# Designing a minibinder for a Massilia SRPBCC family protein

The site on this SRPBCC family protein from Massilia posed a mixed chemical problem: a binder had to cover a nonpolar surface, spread over helix, strand and loop, while accommodating the lysines and arginines around it. Every structure and every effect on binding described here came from computation, and none was measured.

Target sequence: MADVELTMTTQVPVSTQEAWAWSTSLQSVRAEMRPLLKLVFPKGMTDIGANTMLGKSLGRCQFLLFGLFPVDMSKLTFTEIVPGHRFVEQSQLLSMHAWRHERVITPAPDGRGALITDHVKFAPRFAAPVVRAMVKLLFAHRHKMLARALGAQPQEIAQNRDGRARRDRSAW

Starting binder sequence: MSKKKKRELKDLDELKEDFEKAFNKEIESLKEKYGEDSEEVKRAKFLREIIDKMFDAAYKAVEKL

Structure prediction before any mutation:
Amino acid sequence: MADVELTMTTQVPVSTQEAWAWSTSLQSVRAEMRPLLKLVFPKGMTDIGANTMLGKSLGRCQFLLFGLFPVDMSKLTFTEIVPGHRFVEQSQLLSMHAWRHERVITPAPDGRGALITDHVKFAPRFAAPVVRAMVKLLFAHRHKMLARALGAQPQEIAQNRDGRARRDRSAW
Amino acid sequence: MSKKKKRELKDLDELKEDFEKAFNKEIESLKEKYGEDSEEVKRAKFLREIIDKMFDAAYKAVEKL
Repeated sequence: MADVELTMTTQVPVSTQEAWAWSTSLQSVRAEMRPLLKLVFPKGMTDIGANTMLGKSLGRCQFLLFGLFPVDMSKLTFTEIVPGHRFVEQSQLLSMHAWRHERVITPAPDGRGALITDHVKFAPRFAAPVVRAMVKLLFAHRHKMLARALGAQPQEIAQNRDGRARRDRSAW
Repeated sequence: MSKKKKRELKDLDELKEDFEKAFNKEIESLKEKYGEDSEEVKRAKFLREIIDKMFDAAYKAVEKL
């Protein structure tokens, strides 16, 4: 099964520093996913920053659909963190052969706030078209939630870059 | 009803609508690829039914807020 790539960008009316602080807070990631997914982070995990161990699992993160149904587990791993700018998560998930998620924070080109861009590359183990659609739905929801939290309307720039195949899923 | 409860229900309504659109689109794609009576379509429809029940459980949990 070929890898699926998705990109989504939202402009928010806050500084890049505020968008970064939002993006690296565990509380904020939970808020982005609620009520679709509840994430149960490893005990003792703190917000992500310059002291986060890279290249090794921070522990197991359980994914509960609607906070009720265990549907996936991630050995949560960050491979790159550039404070104030971007992080890369490349984690082992039960539902995927490969999962890579990059979030990039940049100043908005019109000088009004910041752009939050998610690049997601993944290879589902099963039912790839459905999983692609569900991952797209998850990130669309996340961008709607972060836009509401930070005071903006979501922009839909969900695009499949390696675009011969389109639409699959995640068991989040 | 509280402000938080109303927000949670609205979020679930939006998610359910989005999910129904995405799933219906995928079922139609599977019908074209494998045929309407295929095991692929049958399994997708069964999965849809399970997820609908999971939405029902989510609504019940929010009603208790």

The 65-residue binder met the site with two helices. On helix 1, L12, L15, F19 and F23 formed a nonpolar stripe running from the target's P35 and F66, past L137 and M134, to V130. Alongside it, the binder's E8, D11, E14 and D18 made salt bridges to the target's R34, R148 and K144. On helix 2, M54, F55, A57 and A58 covered the target's L65, F66 and F69.

Each candidate was made from, and compared with, the best design so far, called the baseline. Mutations always refer to the binder.

## 1. R7M/E32K/M54L/A57I

The combination R7M/E32K/M54L/A57I was predicted to be highly damaging. On helix 1, M7 gave up the arginine's contact with target R148, and position 32 stayed out of the interface. On helix 2, L54 kept target F66 and F69 but lost L65, while I57 met F69 as alanine had. The binder also lost E14's salt bridge to target K144 and D18's packing against target L137. No mutation could be singled out, and none was kept.

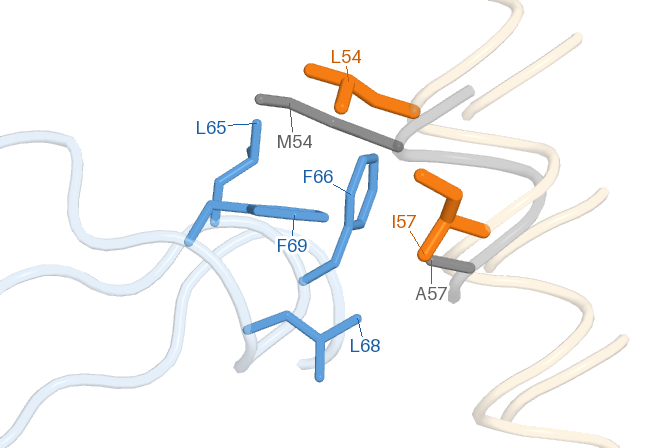
M54L and A57I beside target L65, F66, L68 and F69, with old side chains in gray, new ones in orange and target residues in blue. These views use one predicted model apiece and draw its polar contacts as dashes; the description keeps to bonds found in a majority of the models.

## 2. L65R

L65R scored above the starting design and became the baseline. The binder's terminal leucine had made no lasting contact, and the arginine lay near target R34, a pairing of like charges that did not explain the gain. The benefit may have come from new packing along helix 1, where L15 reached target L137, and A22 and F23 reached target A133.

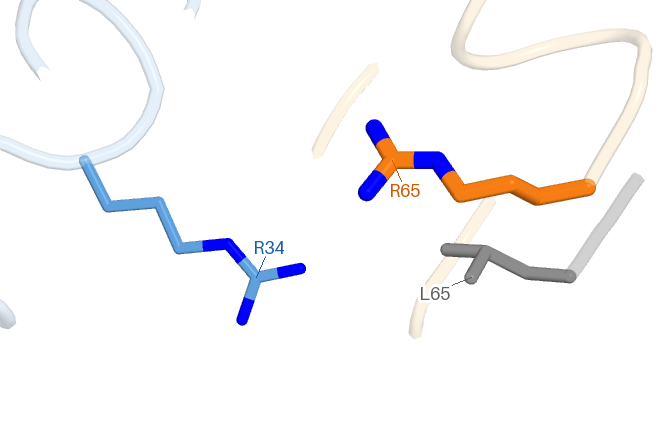
The binder's L65R mutation with target R34.

## 3. I51D

I51D was computed to be strongly unfavorable. The isoleucine on helix 2 had only grazed target V130, yet with aspartate the binder could not be placed reliably on the target. A charge so near a nonpolar surface was probably costly to bury, or it may have disturbed the packing between the binder's helices.

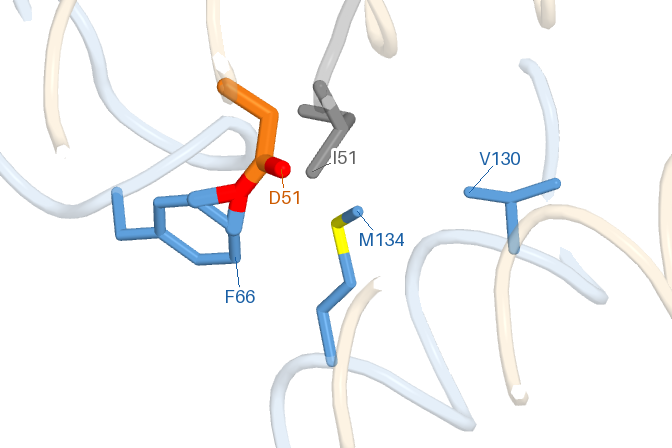
I51D shown with target F66, V130 and M134.

## 4. L15S/K25D

The candidate carrying L15S/K25D scored far below the baseline. On helix 1, L15 had nestled among target P35, L36, L137 and H141, whereas the small, polar serine only brushed the last two. D25 removed a positive charge near target K136 but found no partner. Binder F23 also lost target A133, and binder M54 lost target L65. The vacated leucine site was the likelier cause, although the mutations were not separated.

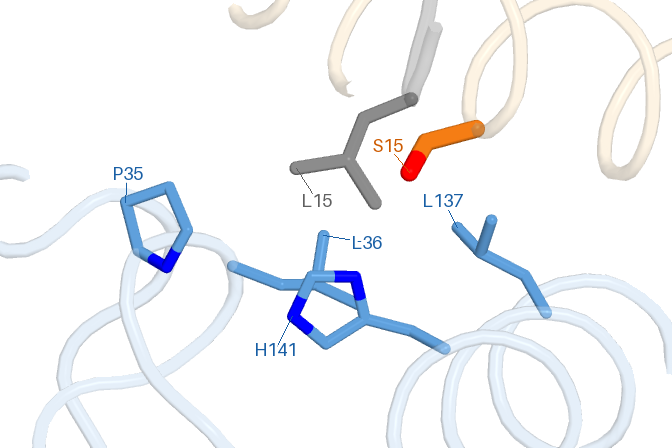
L15S among target P35, L36, L137 and H141.

## 5. F19H

F19H was predicted to be very harmful. In the middle of helix 1, phenylalanine had lain against target A133, M134 and L137, and histidine retained only L137. The binder shifted, its L15 leaving target L137 and its A22 and F23 leaving target A133. A smaller, more polar ring apparently suited this nonpolar patch poorly.

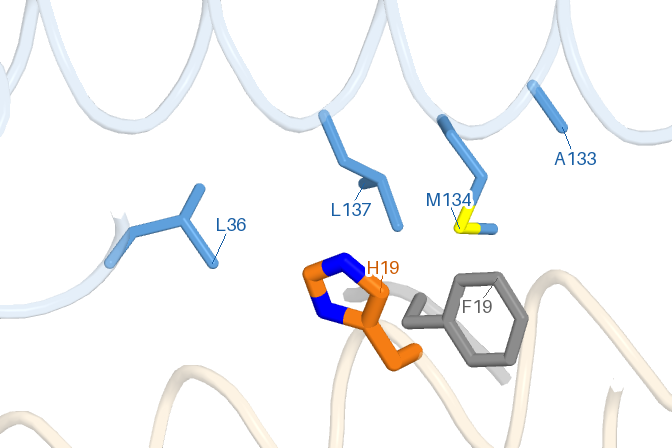
F19H with target L36, A133, M134 and L137.

## 6. F23M/D52S

Together, F23M/D52S were predicted to be advantageous, and both were carried forward. M23 covered target V130 and A133 as phenylalanine had, while position 52 on helix 2 had no stable contact in either form. Binder E8 gained packing against target P35, and D11 a salt bridge to target K144. On helix 2, L47, M54 and A57 lost target A127, L65 and F69, respectively. The flexible methionine may have let helix 1 settle better, but a contribution from S52 could not be excluded.

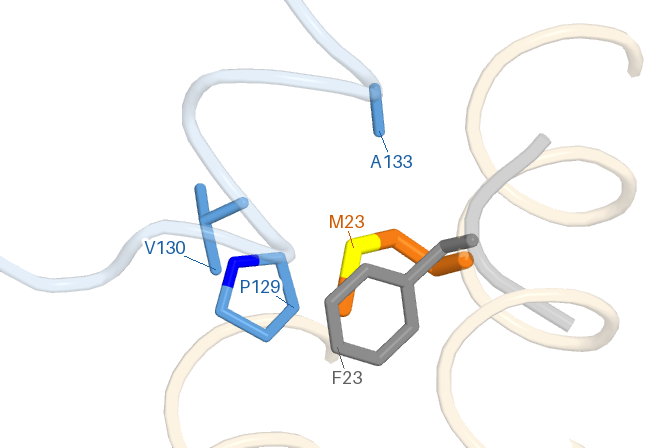
F23M beside target P129, V130 and A133.

## 7. R7M/D18H/A22L/R48K

R7M/D18H/A22L/R48K was computed to be favorable and became the new baseline. On helix 1, A22 had reached only target A133, but leucine extended to K136 and L137 as well. H18 rested against target L137, which aspartate had only skimmed. M7 kept the contact with target R148 without placing a positive charge beside it, and position 48 on helix 2 remained unengaged. Fuller coverage of the target helix was a plausible reason for the gain, though the credit belonged to the set.

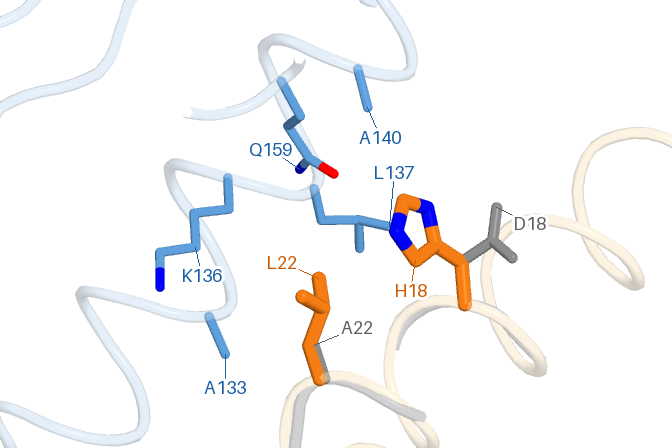
A22L and D18H with target A133, K136, L137 and A140.

## 8. D11E/F19L/L22F/M54Y

With D11E/F19L/L22F/M54Y, the design scored far below the baseline. E11 stayed against target P35 but lost the aspartate's salt bridges to K144 and R148. Nearby, binder M7 came away from target R148, and E8 and L12 from target P35. L19 and F22 kept their predecessors' partners, and Y54 added target L65. The losses clustered early in helix 1, suggesting that the longer acid fitted poorly, although the altered shapes at 19 and 22 could also have mattered.

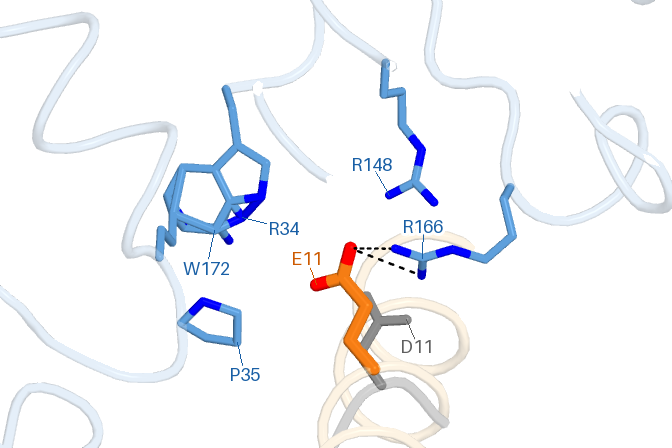
D11E with target R34, P35 and R148, the old binder laid onto the new pose.

## 9. E14D/M54L

E14D/M54L was predicted to be tolerated, but brought no gain and was not adopted. The shorter acid on helix 1 still paired with target K144, and leucine on helix 2 still covered target F66 and F69. Binder F55 picked up target L36. Each replacement seemed to preserve the chemistry that its position supplied.

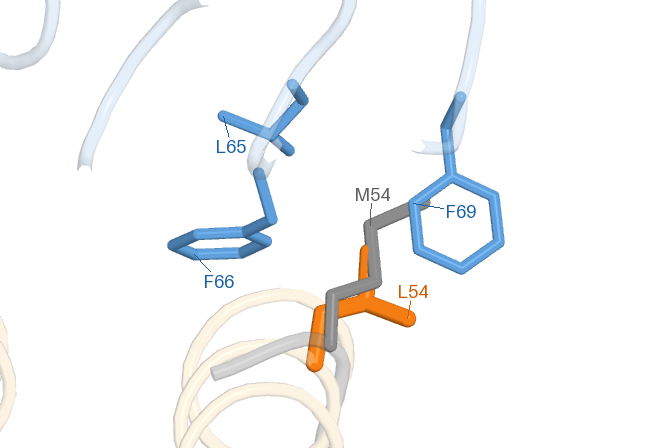
M54L beside target L65, F66 and F69.

## 10. M54V

M54V scored about level with the baseline, which stayed in place. Valine, though shorter and branched, met target F66 and F69 just as methionine had, and binder F55 again reached target L36. These aromatic rings appeared to accept nonpolar partners of different lengths.

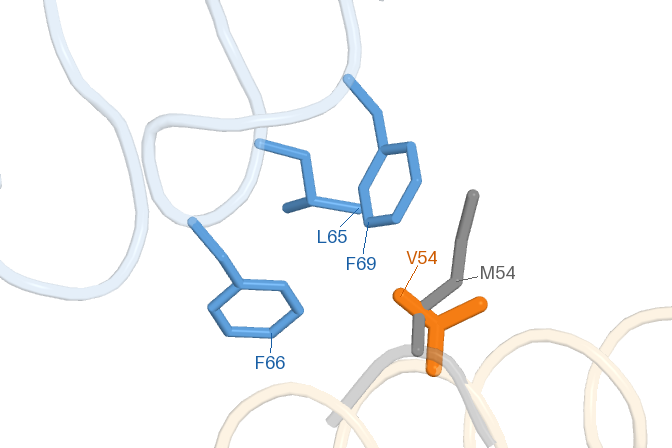
M54V with target L65, F66 and F69.

## 11. F55H

F55H was predicted to be harmless, with no advantage over the baseline. Histidine took over the phenylalanine's contact with target F66. The same exchange had been very costly at position 19, which suggested that this helix 2 position depended much less on a fully nonpolar ring.

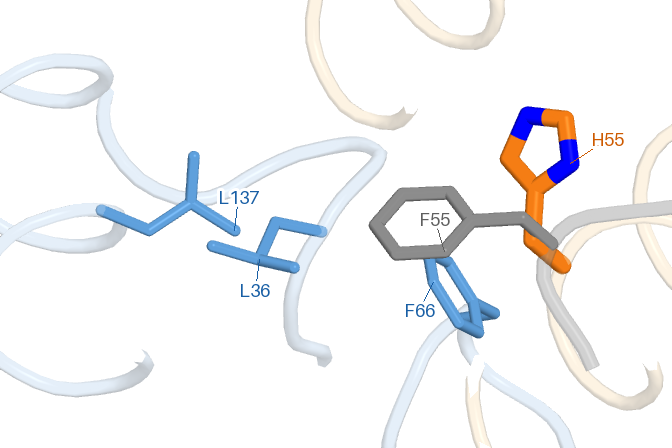
F55H shown with target L36, F66 and L137.

## 12. E14D

On its own, E14D was computed to be neutral, and the baseline kept its glutamate. The salt bridge to target K144 survived the loss of a methylene group, presumably because the long, flexible lysine could reach either acid.

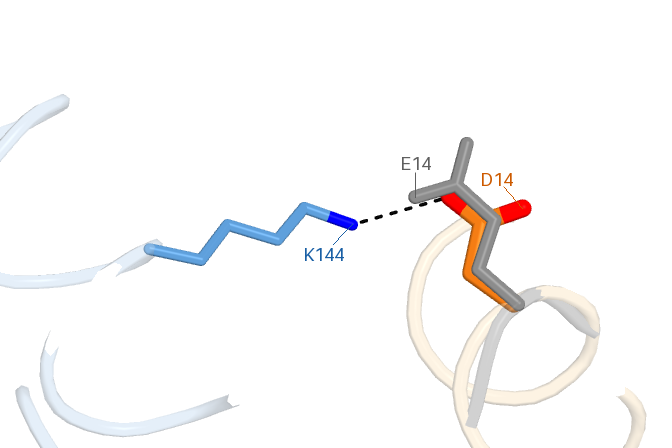
E14D beside target K144.

## 13. E14N/H18R/M23G/F55D

The set E14N/H18R/M23G/F55D was predicted to be severely damaging. No dependable binding arrangement emerged, so only the old contacts offered clues. N14 removed the charge that had paired with target K144, and R18 put a positive charge where histidine had met target L137. G23 deleted the side chain covering target V130 and A133 and may have loosened helix 1, while D55 offered an acid to target F66. Any of these could have contributed.

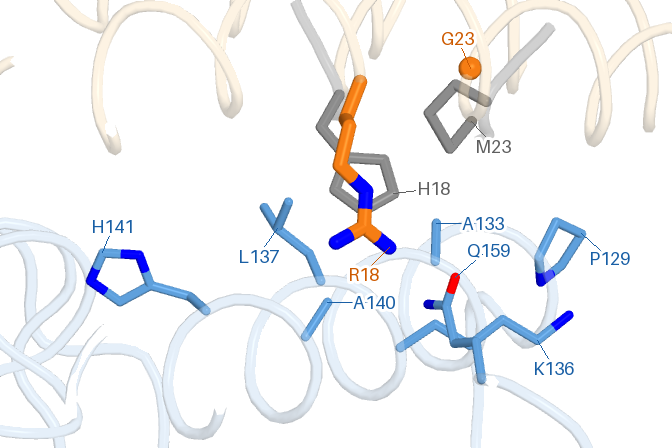
H18R and M23G with target P129, A133, K136 and L137, the variant laid onto the earlier design's pose.

## 14. L15Y

L15Y scored far below the baseline. Tyrosine kept target P35 and H141 and even formed a hydrogen bond to H141, but it lost the leucine's contacts with L36 and L137. Binder F19 traded target L137 for A133, D11 lost target P35, and F55 gained target L36. The bulky, rigid ring probably fitted this recess too poorly for a hydrogen bond to compensate.

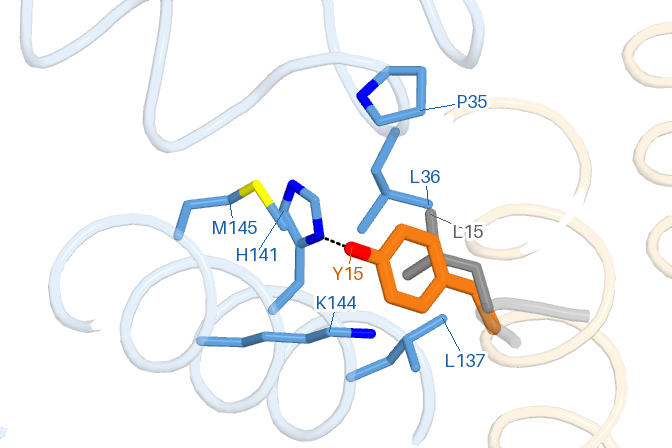
L15Y among target P35, L36, L137 and H141.

## 15. M54L

Alone, M54L was predicted to be tolerated and left the baseline unchanged. Leucine preserved the packing against target F66 and F69, and binder F55 added target L36 without evident benefit. This made M54L an unlikely sole cause of the first candidate's decline, although that candidate had a different background.

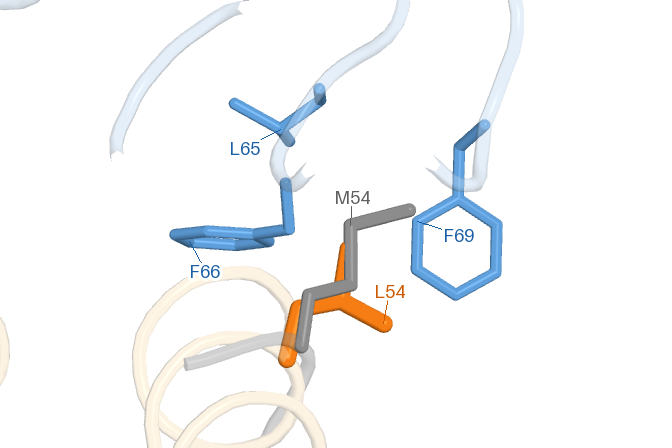
M54L shown with target L65, F66 and F69.

## 16. L15M/M54L

The pair L15M/M54L was predicted to be harmless but did not displace the baseline. Unlike serine or tyrosine, M15 maintained the packing against target P35, L36, L137 and H141. L54 again covered target F66 and F69, while binder F55 gained target L36 and D11 lost target P35. Position 15 thus seemed to need a nonpolar chain of roughly leucine's size.

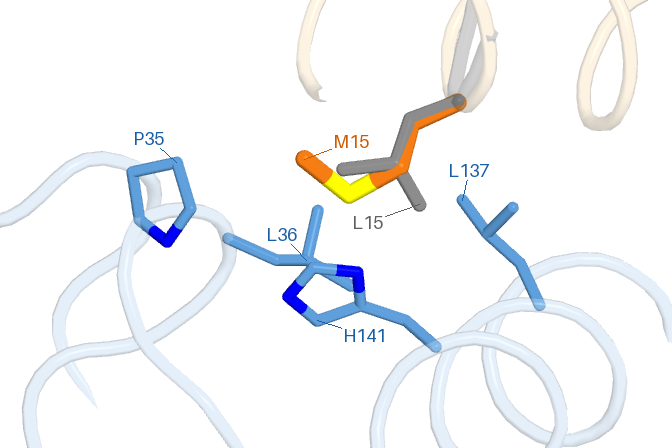
L15M with target P35, L36, L137 and H141, the old binder laid onto the new pose.

## 17. M7R/M54Y

M7R/M54Y scored about the same as the baseline and was not carried forward. The restored arginine lay against target R148 despite their like charges, and Y54 kept target F66 and F69. By inference, R7M had not been the main source of the seventh candidate's gain, nor M54Y of the eighth's loss, unless the two effects cancelled here.

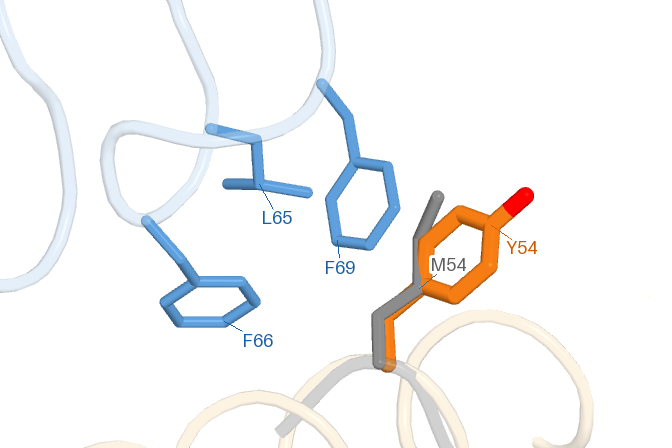
M54Y beside target L65, F66 and F69.

## 18. F19I/L47V

F19I/L47V was computed to be unfavorable. I19 held target L137 but lost M134, while V47 on helix 2 kept target V130 and added P129, and the binder sat differently on the site. F19H had also lost M134 and moved the binder, which pointed to position 19, although L47V was never tested alone.

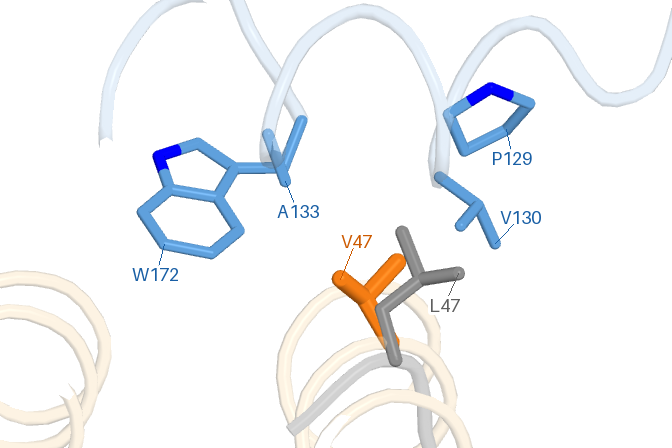
L47V with target P129, V130 and A133, the old binder laid onto the new pose.

## The final design and what the target wanted

The best design was the seventh candidate, which carried R7M/D18H/A22L/F23M/R48K/D52S/L65R relative to the start. It scored far above the starting binder, and its interface was predicted with confidence.

Final binder sequence: MSKKKKMELKDLDELKEHFEKLMNKEIESLKEKYGEDSEEVKRAKFLKEIISKMFDAAYKAVEKR

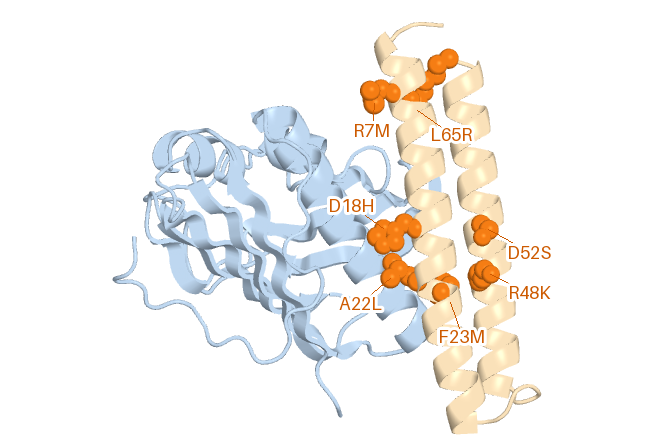
The whole final complex, with the target in pale blue, the binder in pale orange and the side chains that differ from the start as orange spheres.

The predictions favored a closely fitted nonpolar face on helix 1. Position 15 did best with leucine or methionine among target P35, L36, L137 and H141, and position 19 with phenylalanine against target M134 and L137. Binder H18, L22 and M23 extended that face over target V130, A133, K136 and L137, though each arrived with other mutations. Acids bordered it: binder E8 paired with target R34, D11 with target K144 and R148, either acid at 14 with target K144, and E26 with target R132.

Helix 2 was more permissive where it met target F66 and F69. Methionine, leucine, valine and tyrosine all served at position 54, as did phenylalanine and histidine at 55. Arginine was favored over leucine at the binder's C-terminus, for no clear reason.

The predictions argued against tyrosine at 15, histidine at 19 and aspartate at 51, even though I51 hardly met the target. Less certainly, because they came in combinations, they also disfavored serine at 15, glutamate at 11 and smaller aliphatic residues at 19.